Editing a nanobody against an HPt domain

A helical protein surface poses a mixed chemical problem: its hydrocarbon side chains favor burial, while the charged and polar groups among them need water or a partner. The site considered here, on an HPt domain-containing protein from Pseudomonadota, had leucines, an isoleucine and a cysteine interspersed with arginines, asparagines and a lysine. All structures and outcomes were computed, by comparing predicted interfaces, and none was measured.

Target sequence: MNKNDNKTTTTIPTYKVGVDATFLHGIIDGDKQFEKELLNIFCENAHRNMVRMQECINNNDNNGWYMATHAFKGASASIGAFDLAKALEKAQKRQDATAEEKKAMLQEIRDEFRYVLDFINEELLGMS

Starting nanobody: EVQLVESGGGLVQTGDSLRLSCAASGSIPFILQMAWFRQAPGKQRELVARVMLFDFTDYADFAKVRFTISRDTAKQTVYLQMSSLRPEDTAVYYCAVSANMRAYWGQGTQVTVSS

A model of the two together, with the target as the first chain:
């Protein structure tokens, strides 16, 4: 955290980075347009699956929970979001957990996704 | 082409409140984040507040207590409620929207806080 900055800009503590940049850039191979497309698809996939996971809690749909966590885990791993993928793997294995337990797991997954959003904002959008 | 239109700026006195609004023209199918930035004369533009997917929010330290960001997703509109305004809050306030891996910027609205 930078305490000597004479601006009132807040630096978010980023001691956790949501994406392994070396892995991602290895796949991207300098193709900025491909990176944008890949990360856009990922964000839409992530949003859709987190909405679906909430619906599965509400409807007691264990198979839907498994399918949504499986898809989201694969997408997360494909861009190097390995901590998010790890949280999703845990959730996938608990498809028969209680609604209360699933709410806690979904909250953890949303928190991990926040670190991925922080990375995307720094990497591509310049709006940190 | 999407355009952002800010409103609600003006000249106010120390201690006053203002509510800034920013509405997007045209449909934006997937908004990642909506934010307010400000730029005082001779200074760098700085983040004031942002709201992201699932309503995650960030505030600059100067804004954490006195300002509140909110949005109306159906109207594609973001708001900044500013309270207990101080002369150092004098700046042009810019709306920004991240969508389609692009950033869209408004033209800015002037906020002037007199002593």
């Amino acid at each position: 955290m930078n305490k000597n900055d004479n601006k009132t800009t807040t630096t978010i503590p980023t001691y956790k980075v949501g994406v392994d940049a070396t892995f991602l850039h290895g796949i991207i191979d300098g193709d900025k347009q491909f990176e944008k497309e890949l990360l856009n698809i990922f964000c839409e996939n992530a949003h859709r699956n987190m909405v679906r996971m909430q619906e599965c809690i509400n409807n007691n749909d264990n198979n839907g929970w498994y399918m949504a966590t499986h898809a989201f885990k694969g997408a997360s791993a494909s861009i190097g979001a390995f901590d998010l993928a790890k949280a999703l793997e845990k959730a996938q294995k608990r498809q028969d957990a209680t609604a209360e337990e699933k709410k806690a797991m979904l909250q953890e997954i949303r928190d991990e996704f926040r670190y991925v959003l922080d990375f995307i904002n720094e990497e591509l959008l310049g709006m940190s | 082409e999407v355009q952002l239109v800010e409103s609600g700026g003006g000249l106010v006195q120390t201690g006053d409140s203002l509510r800034l609004s920013c509405a997007a023209s045209g449909s934006i199918p997937f908004i990642l984040q909506m934010a307010w930035f400000r730029q005082a004369p001779g200074k760098q533009r700085e983040l004031v507040a942002r709201v992201m997917l699932f309503d995650f929010t960030d505030y600059a330290d100067f804004a954490k207590v006195r300002f509140t960001i909110s949005r109306d997703t159906a109207k594609q509109t973001v708001y900044l409620q500013m309270s207990s305004l101080r002369p150092e809050d004098t700046a042009v306030y810019y709306c920004a929207v991240s969508a389609n891996m692009r950033a869209y910027w408004g033209q800015g609205t002037q906020v002037t806080v007199s002593s």

Numbering is sequential along each chain and follows no antibody scheme. Edits always refer to the nanobody, and each mutant was compared with the parent, the best design up to that point.

The first mutant, S98N and N100G in CDR3, left the modelled interface essentially unchanged. Both positions only grazed the target before and after, 98 at Leu125 and 100 at Asn40. The nanobody moved somewhat and its Arg50 lost a salt bridge to the target's Asp118. The edits were not kept.

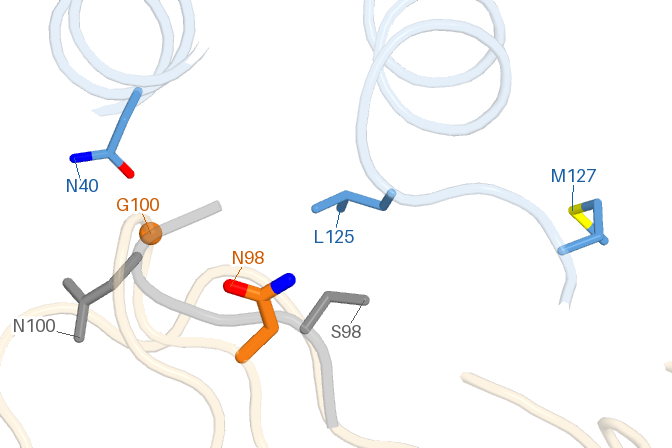
S98N and N100G, with old side chains in gray, new ones in orange, and the target's Asn40, Leu125 and Met127 in blue. Throughout, dashed lines are the polar contacts of just the one model drawn; only those that persist from model to model count as bonds in the text.

For F54L in CDR2 with M101W in CDR3, the predicted effect was neutral. Leu54 still lay against the target's His47 and Met50 but exchanged Arg110 for Phe113. The bulkier Trp101 gave up the target's Leu39 and Ile120 and reached Glu37. In the slightly altered pose, gains and losses may have cancelled, and the parent stayed.

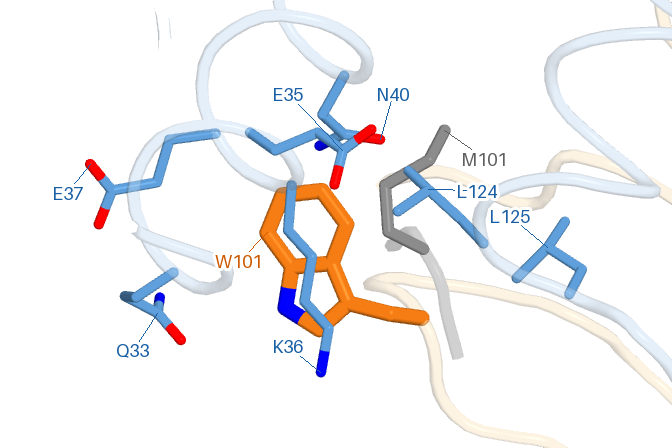
M101W beside the target's Lys36, Glu37, Asn40 and Leu124.

M52F in CDR2 with A96S in CDR3 was predicted to destabilize the complex. Met52 had rested on the target's Arg114 and Leu117, and Ala96 on Met127. The mutant could not be placed reliably, so it is unknown whether the rigid ring or the new hydroxyl was responsible.

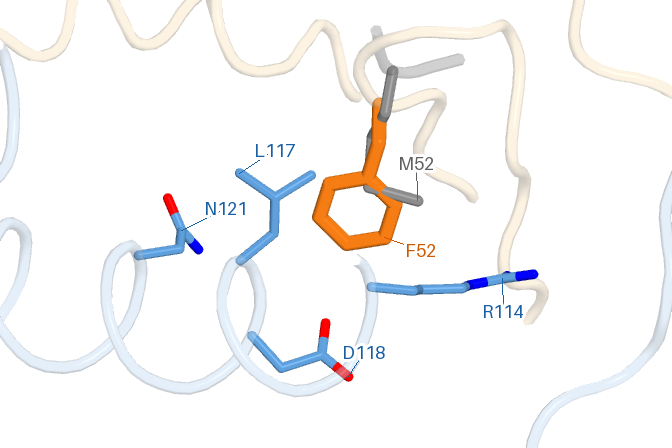
M52F near the target's Arg114, Leu117, Asp118 and Asn121.

With T57S in CDR2 and A103G in CDR3, the modelled interface deteriorated, again without a dependable pose. Thr57 had only brushed the target's Arg114, while Ala103 had touched Met127. Each edit removed a methyl group, and glycine can loosen a backbone, but such modest contacts did not explain the result.

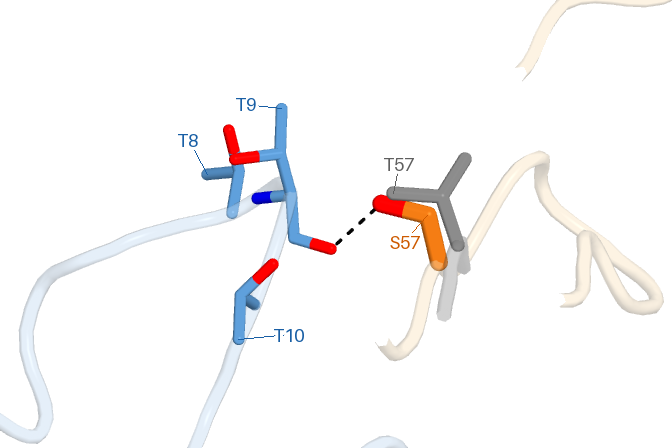
T57S with the target's Thr8, Thr9 and Thr10.

F54G in CDR2 with R102N in CDR3 was expected to enhance affinity greatly. Phe54 had leaned on the target's His47, Met50 and Arg110, whereas Gly54 hydrogen-bonded to Arg110 through its backbone. Arg102 had hardly met the target, but Asn102 hydrogen-bonded to its Lys36, a partner better suited to a neutral amide than to another positive charge. The nanobody resettled, bringing its Leu32 and Phe56 onto the target's Leu117. Removing the ring may have allowed this, although neither edit was tested alone. This mutant became the parent.

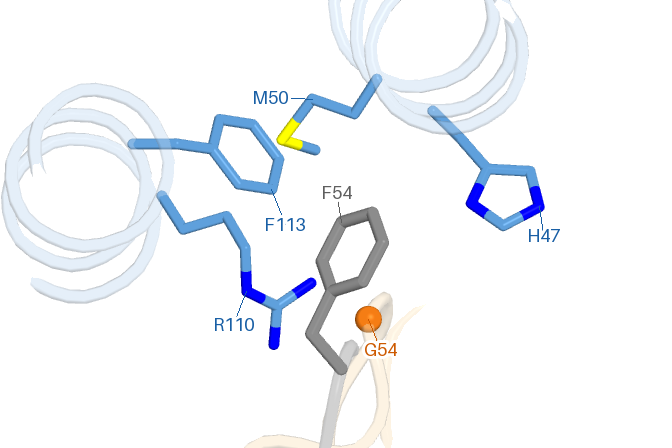
F54G among the target's His47, Met50, Arg110 and Phe113.

The predicted effect of F56I in CDR2 with S98T in CDR3 was negative. Phe56 had covered the target's Arg110, Arg114 and Leu117, but Ile56 reached only Arg110. Thr98 gained a hydrogen bond to the target's Asn121 and firmer contact with Leu125. Losing the flat ring, which suits the faces of arginine side chains, plausibly outweighed those gains.

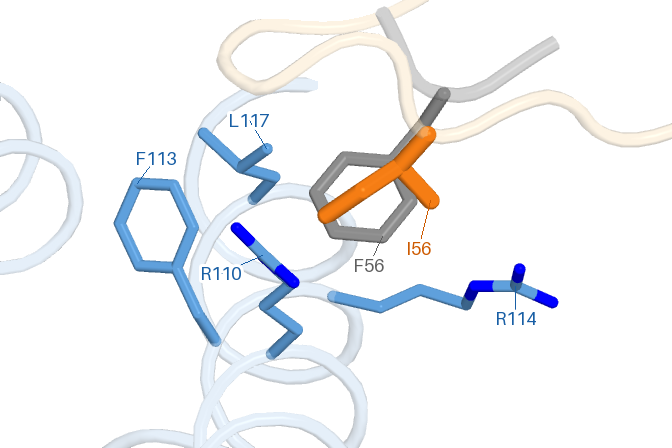
F56I against the target's Arg110, Phe113, Arg114 and Leu117.

F56Y and T57E, both in CDR2, were expected to reduce affinity. Tyr56 kept the target's two arginines and hydrogen-bonded to the backbone of Asp111, but lost Leu117. Glu57 stayed marginal to the target's Arg114 and formed no salt bridge. The hydroxyl may have drawn the ring away from the leucine, so an added hydrogen bond need not be a net gain.

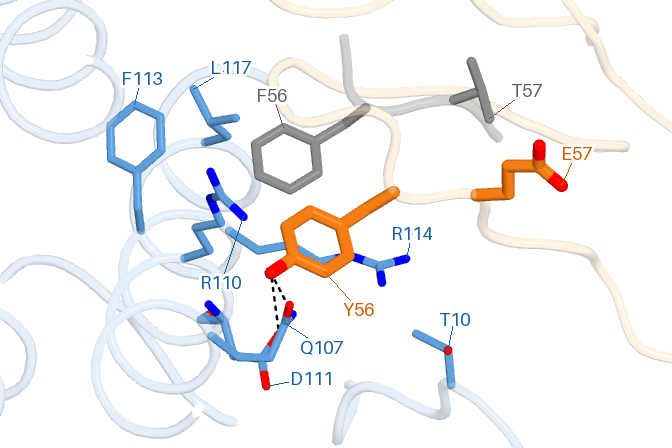
F56Y and T57E near the target's Arg110, Asp111, Arg114 and Leu117.

L32F in CDR1 with M101L in CDR3 was predicted to stabilize the complex. Leu32 had touched the target's Cys43 and Leu117, and the larger Phe32 extended to Ile120, Asn121 and Leu125 as well. Leu101 retained most of methionine's neighbors on the target, including Leu39, Ile120 and Leu124, while trading Cys43 for Leu125. Fuller coverage of this nonpolar patch was the likely benefit, and both edits were carried forward.

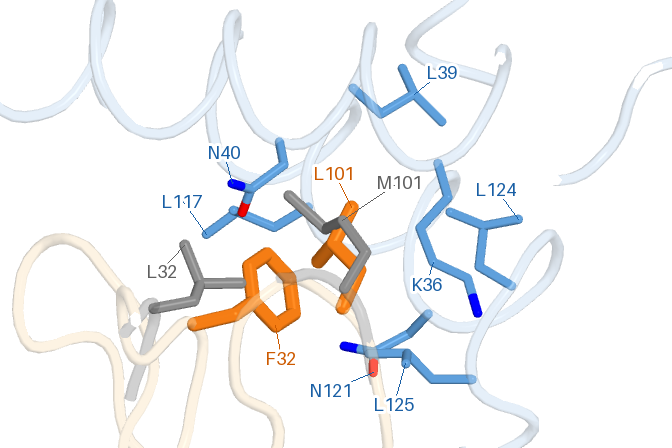
L32F and M101L with the target's Leu39, Leu117, Asn121, Leu124 and Leu125.

With D58E in CDR2 and L101H in CDR3, the modelled interface deteriorated sharply, and no trustworthy pose emerged. Asp58 had formed a salt bridge with the target's Arg114, and Leu101 had sat among largely aliphatic side chains. A polar imidazole probably suited that setting poorly, though the longer acid could also have disturbed the salt bridge.

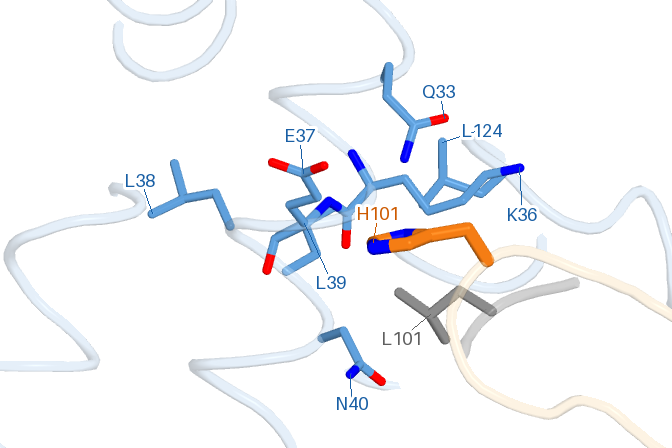
L101H, laid onto the parent's pose, near the target's Lys36, Leu39, Asn40 and Leu124.

L53E in CDR2 with A103F in CDR3 had a strongly negative predicted effect. Leu53 had nestled among the target's Cys43, His47, Phe113 and Leu117, while Ala103 by now only skimmed Met127. The mutant's position was too uncertain to read contacts from. Burying a carboxylate in such nonpolar surroundings would be costly, but the bulk of Phe103 may also have interfered.

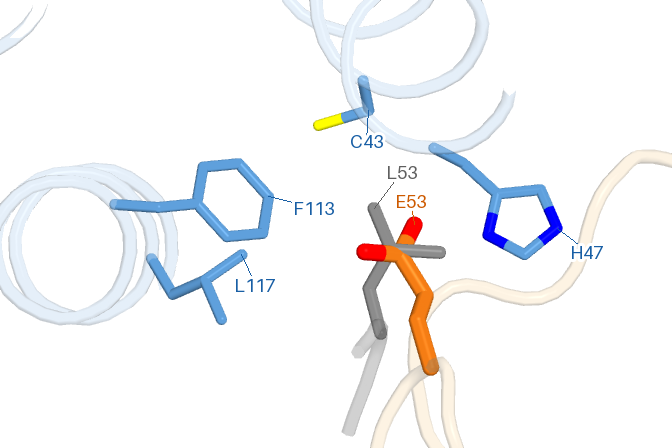
L53E, laid onto the parent's pose, among the target's Cys43, His47, Phe113 and Leu117.

The modelled interface improved with T57I in CDR2 and S98T in CDR3. Position 57 had no consistent target partner before or after, and position 98 touched the target's Leu125 in both designs, so the contacts did not account for the gain. Threonine's extra methyl may have fitted the leucine more snugly, or the branched residues may have steadied their loops. This mutant became the parent.

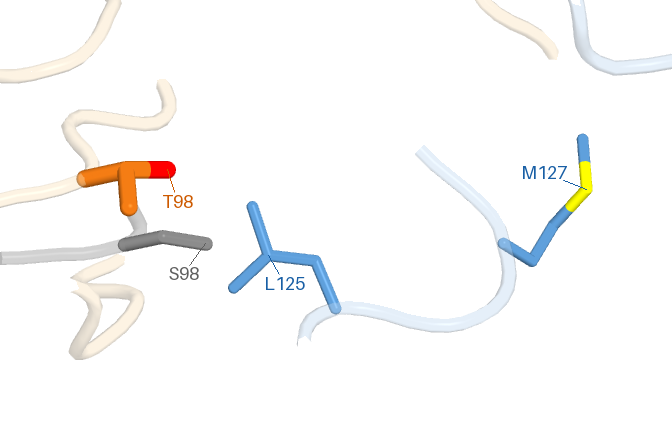
S98T beside the target's Leu125 and Met127.

R50E and Y59A, both in CDR2, were predicted to destabilize the complex severely. Arg50 had stood near the target's Arg114, an apparently repulsive pairing, and Tyr59 had no regular contact across the interface. The mutant yielded no credible pose. Glu50 may have repelled the nanobody's own Asp58, or Tyr59 may have been supporting the loop.

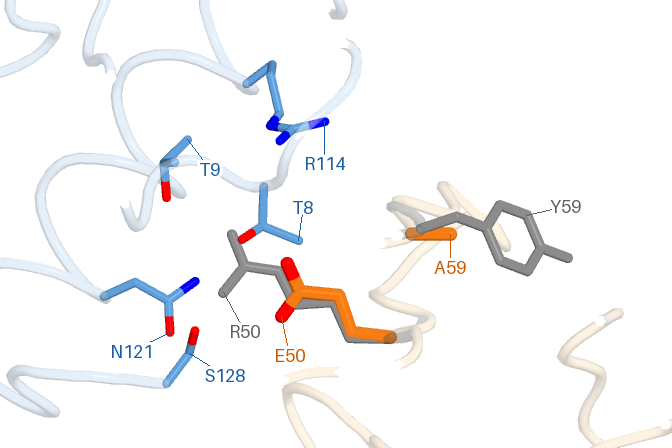
R50E and Y59A, laid onto the parent's pose, with the target's Thr8, Thr9, Arg114 and Asn121.

F32L in CDR1 and T98S in CDR3, both returns to starting residues, were expected to reduce affinity greatly. Leu32 held the target's Cys43 and Leu117 but fell short of Ile120 and Leu125, while Ser98 still touched Leu125. The nanobody's Leu53 also lost the target's Leu117, suggesting a looser nonpolar core.

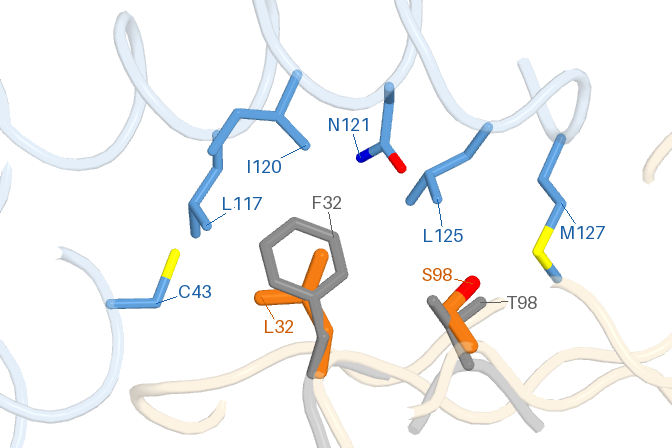
F32L and T98S with the target's Cys43, Leu117, Ile120 and Leu125.

For P29T with F32L, both in CDR1, the predicted effect was strongly negative. Position 29 made no lasting target contact as either residue, and Leu32 kept only the target's Leu117. The nanobody's Phe30 lost the target's His47, and its Asn100 lost Asn40. Removing proline might have relaxed the loop, but the shared F32L edit pointed again to the missing ring.

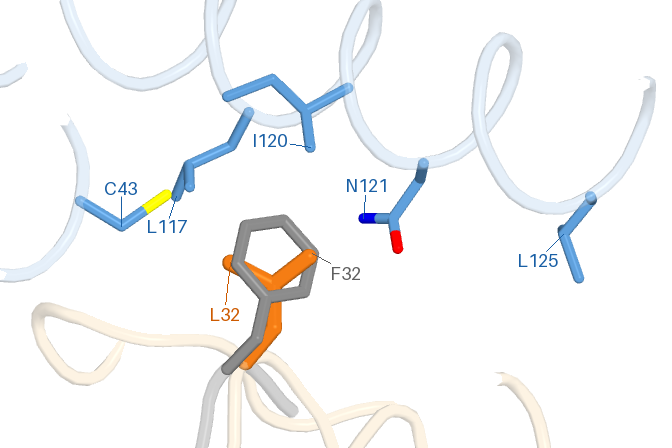
F32L near the target's Cys43, Leu117, Ile120, Asn121 and Leu125.

M52W in CDR2 with N102S in CDR3 was predicted to destabilize the complex. Trp52 added the target's Leu117 and Asn121 to methionine's contact with Arg114, and Ser102 preserved the hydrogen bond to Lys36. These contacts offered no explanation, although both mutants with an aromatic residue at 52 fared worse, so a ring may crowd this spot.

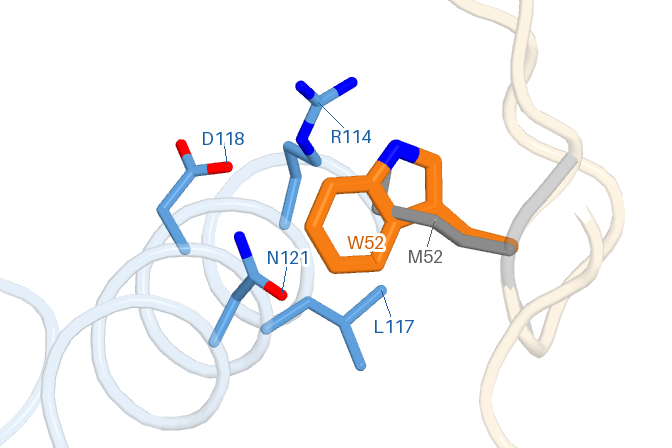
M52W against the target's Arg114, Leu117, Asp118 and Asn121.

When F32L in CDR1 was paired with F56L in CDR2, the modelled interface deteriorated markedly. Leu32 again missed the target's Ile120 and Leu125, and Leu56 retained Arg110 and Arg114 but not Leu117. F32L had now accompanied a large predicted loss with three different partner edits, which strongly suggested that Phe32 mattered.

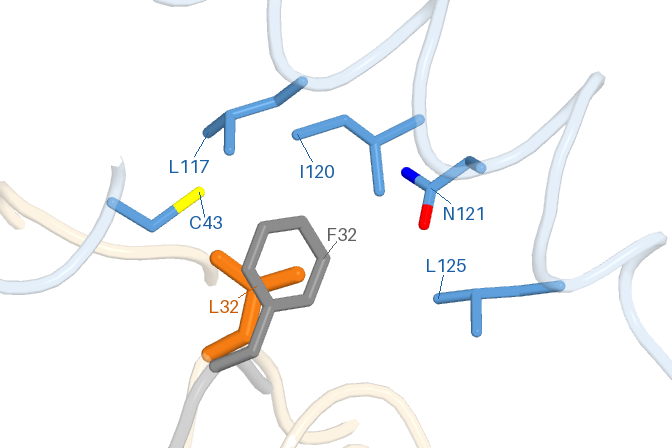
F32L facing the target's Cys43, Leu117, Ile120 and Leu125.

F30N in CDR1 with D58H in CDR2 was expected to reduce affinity substantially. Phe30 had spread over the target's Cys43, Glu44 and His47, and Asp58 had paired with Arg114. The mutant had no convincing placement. One edit removed a broad nonpolar face and the other a complementary charge, and either could have been responsible.

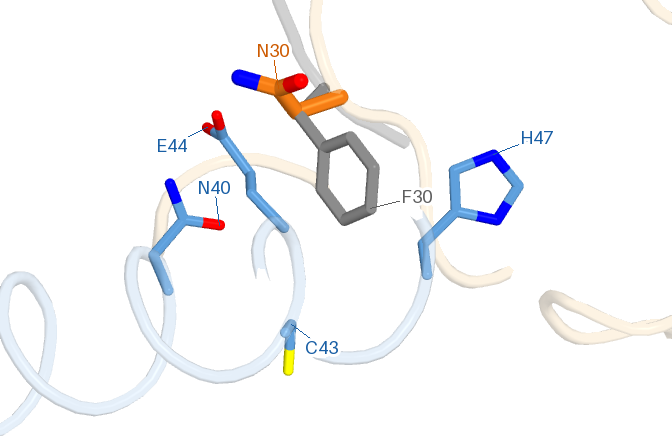
F30N, laid onto the parent's pose, near the target's Asn40, Cys43, Glu44 and His47.

R50E with D58N, both in CDR2, had a strongly negative predicted effect. The nanobody adopted a different pose, with Glu50 lightly touching the target's His70 and Lys73 and Asn58 left without a stable partner. Both positions had previously faced the target's Arg114, so moving the negative charge from 58 to 50 apparently could not replace the original salt bridge.

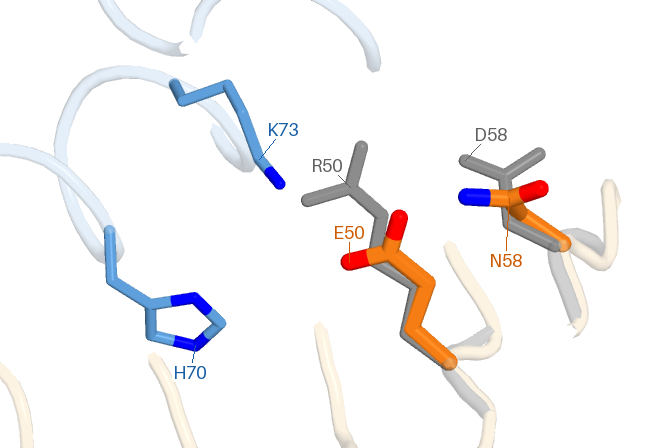
R50E and D58N, with the old binder laid onto the new pose, near the target's His70 and Lys73.

The best design carried L32F, F54G, T57I, S98T, M101L and R102N. Its interface was predicted with confidence, and its expected affinity was far higher than that of the starting nanobody.

Final nanobody: EVQLVESGGGLVQTGDSLRLSCAASGSIPFIFQMAWFRQAPGKQRELVARVMLGDFIDYADFAKVRFTISRDTAKQTVYLQMSSLRPEDTAVYYCAVTANLNAYWGQGTQVTVSS

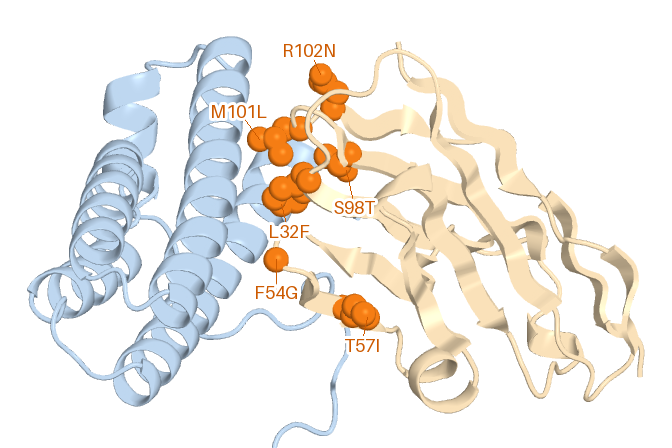
The final complex, with the target in pale blue, the nanobody in pale orange, and side chains that differ from the start as orange spheres.

The predictions favored a well-filled nonpolar center. The best-supported choice was phenylalanine at nanobody position 32, spanning the target's Cys43, Leu117, Ile120 and Leu125. Around it they favored leucine at 53 and 101, for the patches at the target's Phe113 and Leu124, and phenylalanine at 30 and 56, for its His47 and its Arg110, Arg114 and Leu117. At the edge, the preferred design matched the Gly54 backbone to the target's Arg110, Asp58 to Arg114, Asn102 to Lys36, Asn100 to Asn40 and Gln33 to Asn121. It also carried Thr98 and Ile57, for less clear reasons.

Because the edits came in pairs, these preferences remain inferences. The predictions argued against shrinking position 32, replacing Phe56, putting a ring at 52, introducing polar or charged side chains at 30, 53 or 101, and disturbing the nanobody's Arg50 and Asp58.